The site on Arabidopsis thaliana monothiol glutaredoxin-S7 poses a mixed chemical problem. A helix bearing lysine and arginine runs into a hydrophobic tail, beside loops with exposed backbone groups, so a binder has to cover nonpolar surface while accommodating charges and hydrogen-bonding partners. All structures here are models, and each outcome reflects a predicted interface score, not a measured affinity.

Target sequence: MEKLQKMTSEKSLVIFSKNSCCMSHTIKTLFLDLGVNPTIYELDEINRGKEIEQALAQLGCSPTVPVVFIGGQLVGGANQVMSLHLNRSLIPMLKRVGALWL

Starting antibody Fv, the first reference: VH: EVQLVQSGAEVKKPGESLKISCKGSGYTFTSYWIGWVRQMPGKGLEWMGIIYPGNSNTYYSPSFQGQVTISADKSITTAYLQWSSLKASDTAMYYCARGGRGPSLEYWGQGTLVTVSS VL: DIVMTQTPLSSPVTLGQPASISCRSSQSVTELEEFIFLSWLQQRPGQPPRLLIYDGSTRYSGVPDRFSGSGAGTDFTLKISRVEAEDVGVYYCMQTVEFPATFGGGTKVEIK

In silico complex, binder last:
């Protein structure tokens, strides 16, 4: 838990992802198309990825990838991100944390 | 702890070039925009432009377009403000500032005083 | 560009009395009736600006509760309930709803 908080704090946009996950790729592409530069942790490539995955599960994240934090706060997985995008809240959220400037 | 540390004061003559710097530390440099604010002596604040170091996208306020160059070097977490030919009207205090998580313009540099005189 | 208009230009205030600063924008700085992209900055003499209020009304960490922000849309107010000597300086409103970000002209608060 403490490691997860450190990974997500002091960064405007964090995505936990796996290279093997199609939905992780979809979410990464969405943010890149919006013109932001997320901090991406590929949990299938990093040394303690399973510990981080367990921590995400303890926060109630299922599936554990993709999972997005904006301004250090948990947004959720693909469904939550897509809901915010469809109701047009995603861009204002990114602007508020300094991840995007339009 | 987030810090923006600017280069020191400059005294220049009209026509000279100048590049001043703003070094960011304590955060992921490529994940936030950073911008430059001018304050002419005895005057208010003017937004000059911004850069997003993650992709180098750079945007200028209309009155500063073509007057200055904003750039960044992400390998040393440093943003720059640059003039090719200074004018006396460029005499001002220049601040860099970064957007924060939640609050806008949470972090400010200490300022760089630029004096341009014959 | 969104024009930010502050009034008054100067606000001489007796110690311990309230001060009120108005900021009006040429366009709404509130998106979706929820996201308020209006901040207030304080610049004490000889210092860089510092953040006081963001999101229209939220005090930044370490800012005394005598400072309060209110408003929505195009009309915003910063209030200092009881002015202290350390509150001397220039106050700026700033919008970040669209680029370029723009500042109000500033309001000088001074002790009379």
């Amino acid at each position: 838990m403490e490691k997860l908080q450190k990974m997500t704090s002091e960064k405007s946009l964090v995505i936990f992802s796996k290279n093997s996950c199609c939905m992780s790729h979809t979410i990464k592409t969405l943010f890149l198309d919006l013109g932001v530069n997320p901090t991406i942790y590929e949990l299938d490539e990093i040394n303690r990825g399973k510990e981080i995955e367990q921590a995400l599960a303890q926060l109630g994240c299922s599936p554990t990838v993709p999972v997005v934090f904006i301004g250090g706060q948990l947004v959720g997985g693909a469904n939550q991100v897509m809901s915010l995008h469809l109701n047009r809240s995603l861009i204002p959220m990114l602007k508020r944390v300094g991840a995007l400037w339009l | 702890e987030v810090q923006l540390v600017q280069s020191g004061a400059e005294v220049k003559k009209p026509g000279e070039s100048l590049k001043i710097s703003c070094k960011g530390s304590g955060y992921t440099f490529t994940s936030y925009w950073i911008g430059w604010v001018r304050q002419m002596p005895g005057k208010g604040l003017e937004w000059m432009g911004i850069i997003y170091p993650g992709n180098s996208n750079t945007y200028y306020s209309p009155s500063f377009q073509g007057q200055v160059t904003i750039s960044a070097d992400k390998s040393i977490t440093t943003a720059y403000l640059q003039w090719s030919s200074l004018k006396a009207s460029d005499t001002a205090m220049y601040y860099c500032a970064r957007g924060g998580r939640g609050p806008s313009l949470e972090y400010w540099g200490q300022g760089t005083l630029v004096t341009v005189s014959s | 560009d969104i024009v930010m208009t502050q009034t008054p230009l100067s606000s001489p205030v007796t110690l311990g009395q309230p001060a009120s600063i108005s900021c009006r924008s040429s366009q709404s700085v509130t998106e979706l009736e929820e996201f308020i992209f209006l901040s207030w900055l304080q610049q004490r003499p000889g210092q860089p600006p510092r953040l006081l209020i963001y999101d229209g009304s939220t005090r930044y960490s370490g800012v005394p509760d005598r400072f309060s922000g209110s408003g929505a849309g195009t009309d915003f107010t910063l209030k200092i309930s009881r002015v202290e000597a350390e509150d001397v300086g220039v106050y700026y409103c700033m919008q970040t709803v669209e680029f370029p970000a723009t500042f109000g002209g500033g309001t000088k608060v001074e002790i009379k």

Residues are numbered sequentially along each chain.

## Variant 1

With isoleucine in place of heavy Gly100 and tyrosine in place of light Phe35, the design ranks lower. In the reference, the glycine grazes target Arg96, Val97 and Gly98, while the phenylalanine lies against target Ser89, Pro92, Met93 and Arg96. The variant has no reliable pose, so contacts cannot explain the loss.

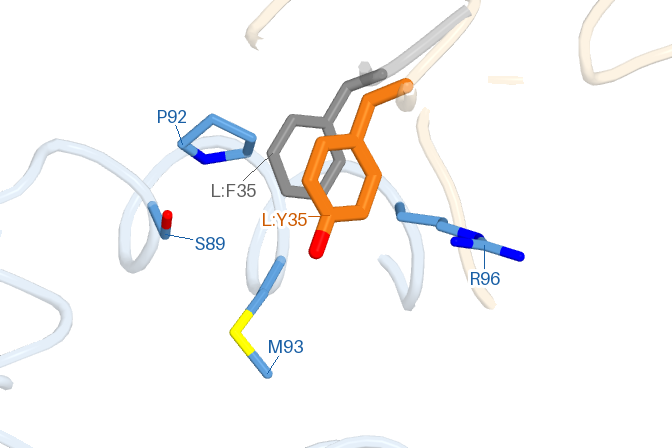
Tyrosine in place of light Phe35, with the old side chain gray, the new one orange, and target Ser89, Pro92, Met93 and Arg96 blue. The close-ups each come from a single predicted structure, whose polar contacts are dashed; the text goes by what most predictions agree on, which may be fewer bonds.

## Variant 2

Threonine in place of heavy Gly54 and leucine in place of light Phe35 weaken predicted binding. The glycine sits at the edge of target Asn37, where threonine could be crowded, and leucine offers the helix less surface than a ring. Both explanations are tentative, since the variant cannot be placed with confidence.

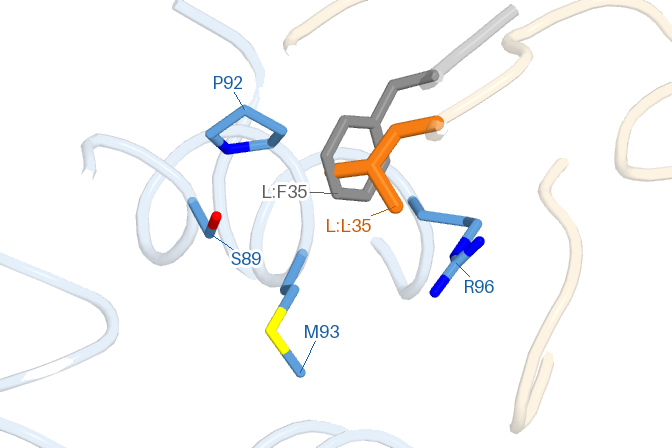
Leucine in place of light Phe35, with target Ser89, Pro92, Met93 and Arg96.

## Variant 3

With glutamine in place of heavy Tyr52 and aspartate in place of light Val97, computed binding goes up. Glutamine still rests against target Asn37, but gives up tyrosine's hydrogen bond to that residue's backbone and its contact with target Val36. Aspartate keeps the backbone hydrogen bond to target Lys95 and adds a salt bridge with it. The charge pair is a plausible source of the gain, though neither substitution is tested alone. Both enter the reference.

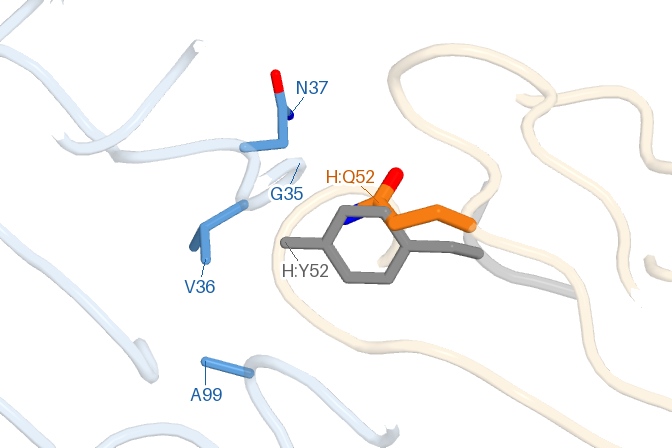
Glutamine in place of heavy Tyr52, with target Gly35, Val36, Asn37 and Ala99.

## Variant 4

Asparagine in place of heavy Gln52 and tyrosine in place of heavy Gly102 leave the ranking essentially unchanged. The shorter amide only brushes target Asn37 and its neighbors. Tyrosine exchanges glycine's backbone-to-backbone hydrogen bond with target Arg96 for packing against that residue, which may compensate. The reference stays.

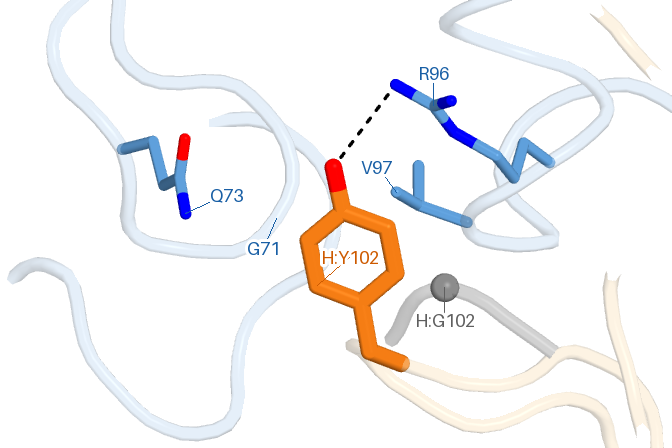
Tyrosine in place of heavy Gly102, with target Gly71, Gln73, Arg96 and Val97.

## Variant 5

The variant with aspartate in place of heavy Gly102 and leucine in place of light Phe35 is far inferior by the score. Both original residues engage target Arg96, one through its backbone and one through its ring. Disturbing them together may loosen the hold on the helix, but there is no dependable pose to confirm it.

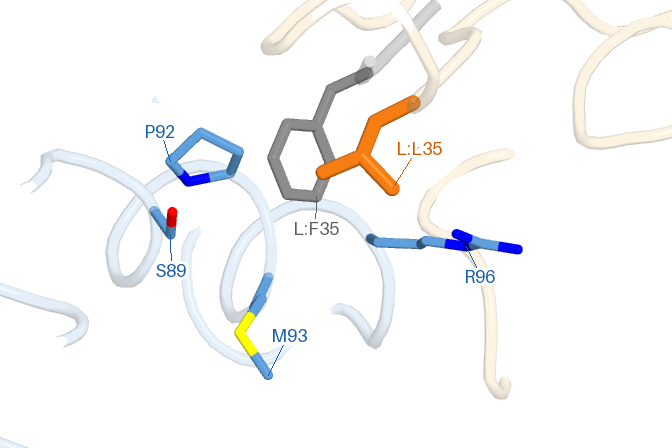
Leucine in place of light Phe35, beside target Ser89, Pro92, Met93 and Arg96.

## Variant 6

With tyrosine in place of heavy Arg101 and phenylalanine in place of heavy Leu105, predicted binding is stronger. Arginine's salt bridge with target Glu10 and contact with target Gly71 give way to a ring against target Val97. Phenylalanine, like leucine, meets target Trp101. Elsewhere, heavy Asn57 gains a hydrogen bond to the target Gly35 backbone, and heavy Tyr32 stops packing against target Ser12. Broader nonpolar contact may outweigh the lost charge pair. Both substitutions are carried forward.

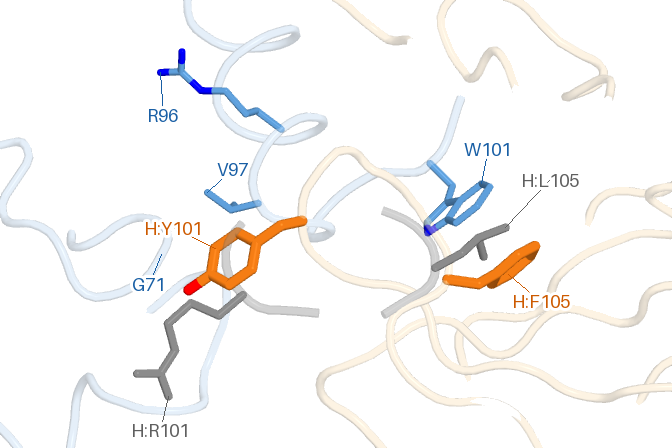
Tyrosine in place of heavy Arg101 and phenylalanine in place of heavy Leu105, with the old binder overlaid on the new pose near target Gly71, Arg96, Val97 and Trp101.

## Variant 7

Histidine in place of heavy Thr30 ranks lower. The backbone hydrogen bond to target Asn37 survives, but heavy Tyr101 leaves target Val97, and light Thr96 loses its backbone hydrogen bond to target Lys95. The cost appears indirect, perhaps because the larger side chain shifts how the binder sits.

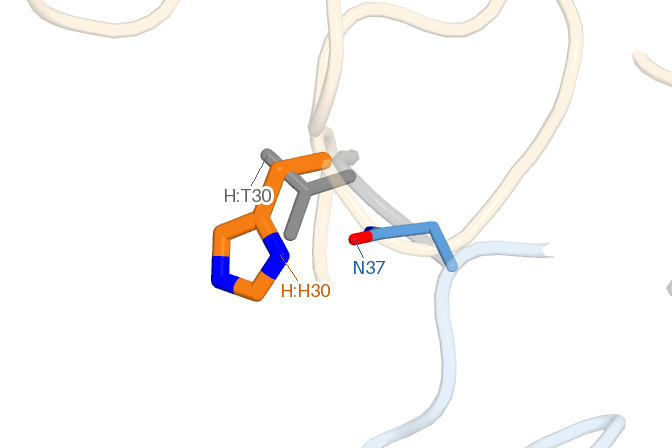
Histidine in place of heavy Thr30, with target Asn37.

## Variant 8

With lysine in place of heavy Ser104 and tyrosine in place of light Phe35, computed binding goes down sharply. Serine scarcely reaches target Trp101, whereas lysine hydrogen-bonds to the target Lys95 backbone. Tyrosine preserves the ring contacts with target Pro92, Met93 and Arg96. However, heavy Gly102 loses its bond to target Arg96, and heavy Tyr101 moves from target Val97 to Glu10 and Lys11. This suggests that rearranging the third heavy loop costs more than new hydrogen bonds repay.

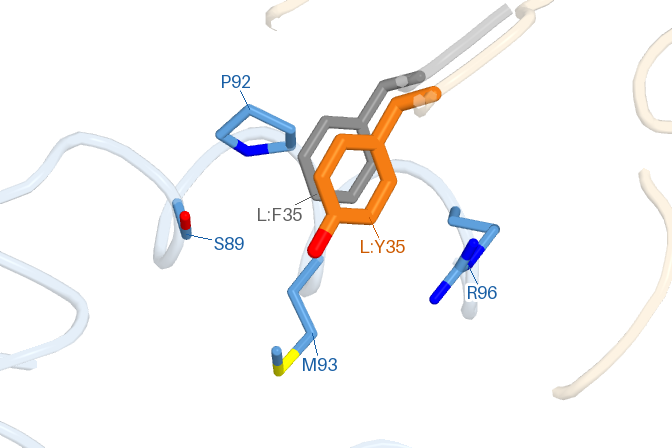
Tyrosine in place of light Phe35, beside target Ser89, Pro92, Met93 and Arg96.

## Variant 9

Arginine in place of heavy Gly102 and isoleucine in place of light Phe37 make predicted binding much weaker. In the reference, the glycine bonds to the target Arg96 backbone and the ring covers target Pro92 and Lys95. Another positive charge may be unwelcome beside this basic helix, although the pose is too uncertain to tell.

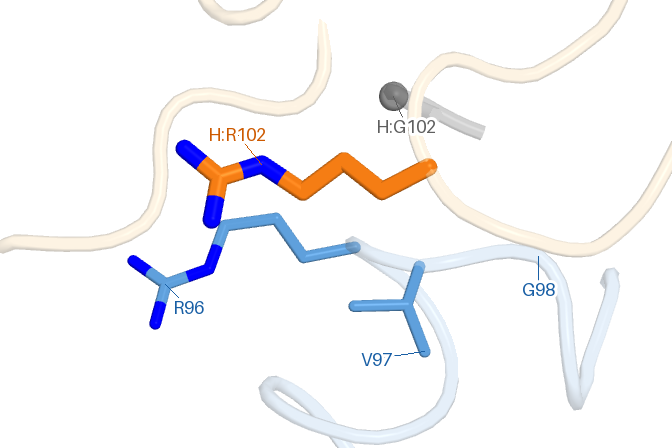
Arginine in place of heavy Gly102, overlaid on the earlier design's pose with target Arg96, Val97 and Gly98.

## Variant 10

Tyrosine in place of heavy Gln52, paired with leucine in place of heavy Gly102, is inferior by the score. Tyrosine meets target Asn37 as glutamine does, while the hydrogen bond to that residue passes from heavy Thr30 to heavy Asn55. Leucine loses the backbone bond to target Arg96 and, unlike the tyrosine tried there, makes only glancing contacts in return. That may account for part of the decline.

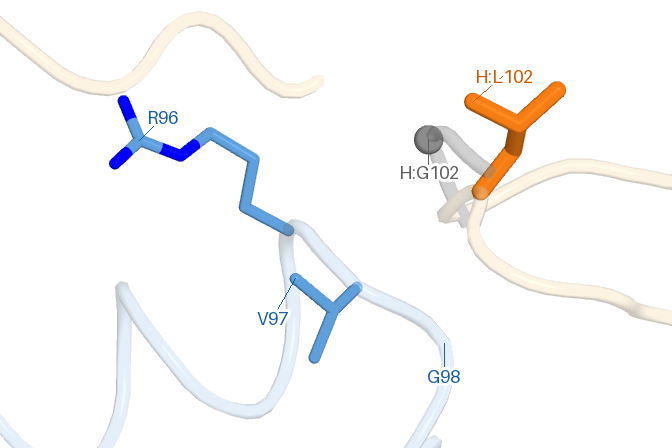
Leucine in place of heavy Gly102, with the old binder overlaid on the new pose near target Arg96, Val97 and Gly98.

## Variant 11

Isoleucine in place of light Ala101 is superior by the score. In the reference, alanine hardly reaches target Trp101 and Leu102. Isoleucine sits against the tryptophan ring, probably filling space that a methyl group leaves open. Light Phe99 also gains contact with that ring, while heavy Trp47 loses it. Farther off, heavy Tyr101 gains a hydrogen bond to the target Gly71 backbone, and light Thr96 loses one to target Lys95. This variant becomes the reference.

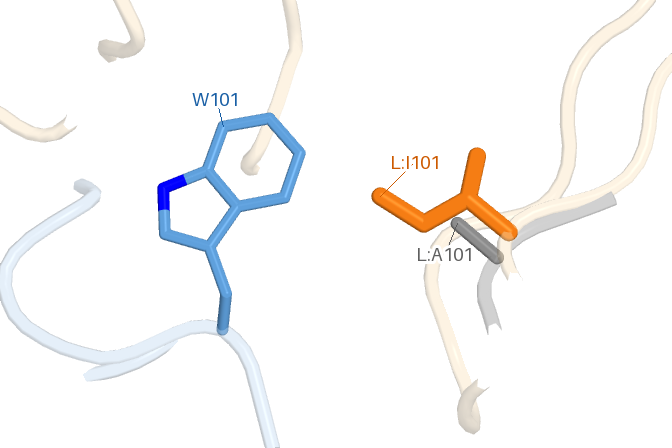
Isoleucine in place of light Ala101, with target Trp101.

## Variant 12

With asparagine in place of heavy Tyr32 and arginine in place of light Glu34, the design ranks far lower. The shorter asparagine loses tyrosine's hydrogen bond to the target Glu10 backbone, and heavy Trp33 lets go of target Ala99 and Leu100. Light position 34 makes little contact either way, though reversing its charge near target Arg96 could contribute.

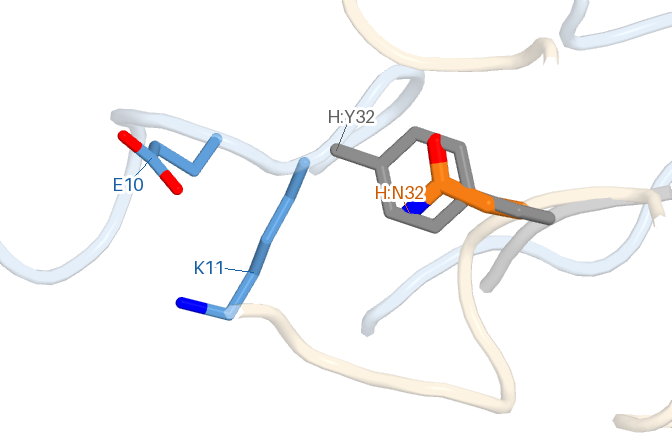
Asparagine in place of heavy Tyr32, with target Glu10 and Lys11.

## Variant 13

Glutamine in place of heavy Tyr101 sends computed binding steeply down. Tyrosine lies against target Gly71 and Val97 and hydrogen-bonds to the glycine's backbone, whereas glutamine merely skims target Arg96. A salt bridge gained between light Glu31 and target Lys95 does not make up the difference. A flexible amide seems unable to match the ring's reach and surface.

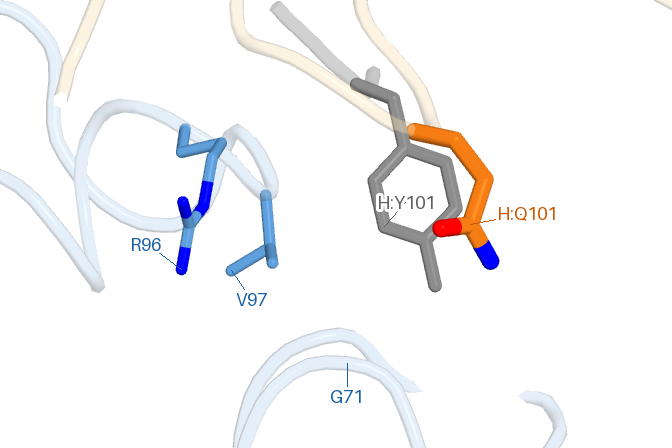
Glutamine in place of heavy Tyr101, with target Gly71, Arg96 and Val97.

## Variant 14

With glycine in place of heavy Tyr101, predicted binding is far weaker. Glycine forms a backbone hydrogen bond with target Val97, but the ring's contacts vanish. Heavy Gly102 also loses its bond to target Arg96, and heavy Pro103 its packing against target Lys95. The tyrosine may therefore help position its neighbors.

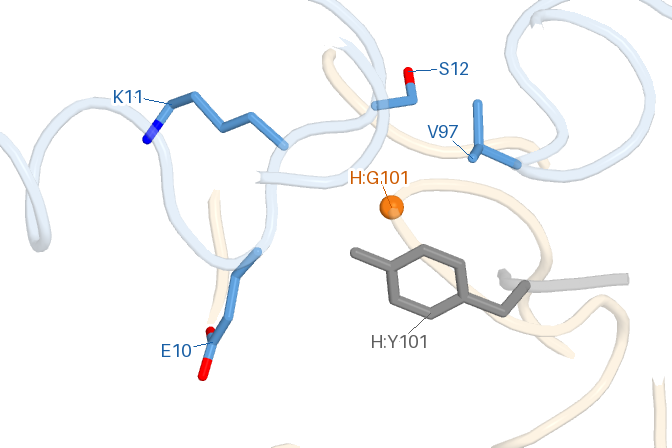
Glycine in place of heavy Tyr101, with the old binder overlaid on the new pose near target Glu10, Lys11, Ser12 and Val97.

## Variant 15

Methionine in place of heavy Trp33 ranks much lower. It keeps contact with target Trp101, but loses the packing against target Leu100 and the hydrogen bond to the target Ala99 backbone. Heavy Asn55 and Asn57 also lose their bonds to target Gly35. Hydrophobicity alone appears insufficient where indole supplies both a broad face and a hydrogen-bond donor.

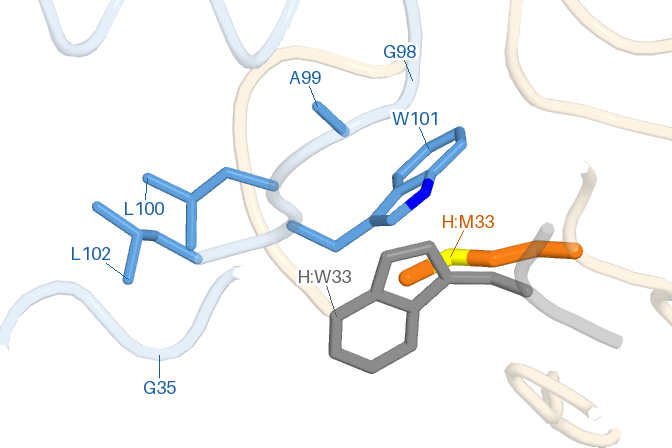
Methionine in place of heavy Trp33, with target Gly35, Ala99, Leu100 and Trp101.

## The final design

Variant 11 is the best overall and ranks far higher than the start. It carries heavy Gln52, Tyr101 and Phe105 with light Asp97 and Ile101, and its interface is modelled with confidence.

Final sequence: VH: EVQLVQSGAEVKKPGESLKISCKGSGYTFTSYWIGWVRQMPGKGLEWMGIIQPGNSNTYYSPSFQGQVTISADKSITTAYLQWSSLKASDTAMYYCARGGYGPSFEYWGQGTLVTVSS VL: DIVMTQTPLSSPVTLGQPASISCRSSQSVTELEEFIFLSWLQQRPGQPPRLLIYDGSTRYSGVPDRFSGSGAGTDFTLKISRVEAEDVGVYYCMQTDEFPITFGGGTKVEIK

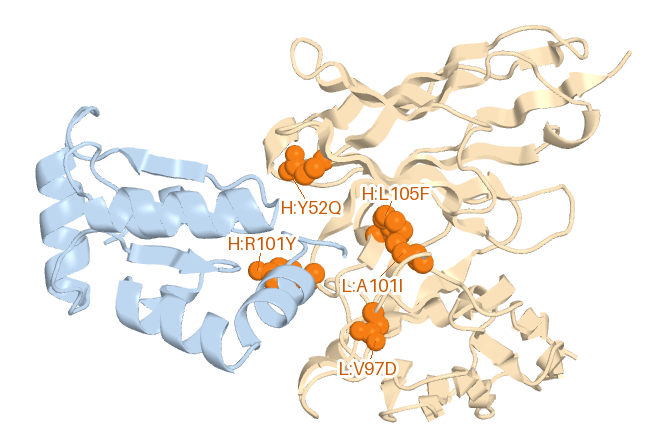
The whole final complex, with the target pale blue, the binder pale orange and side chains that differ from the start as orange spheres.

The predictions favor a nonpolar enclosure for target Trp101, including heavy Trp33 and Phe105 and light Phe99 and Ile101. Single substitutions give the clearest support for isoleucine over alanine at light 101, and for heavy Trp33 and Tyr101, aromatics that both pack and hydrogen-bond to target backbone.

Along the target helix, the favored arrangement has light Phe35 and Phe37 over target Pro92, light Asp97 paired with target Lys95, and heavy Gly102 bonded to the target Arg96 backbone. Heavy Tyr32 and Gln52 engage target Glu10 and Asn37, respectively. These preferences are less certain because they come from paired substitutions.

The predictions argue against removing the rings at heavy 33 and 101, and against histidine at heavy 30. Every variant that replaces light Phe35 or puts a charge at heavy 102 or 104 also ranks lower, although always with a second substitution present.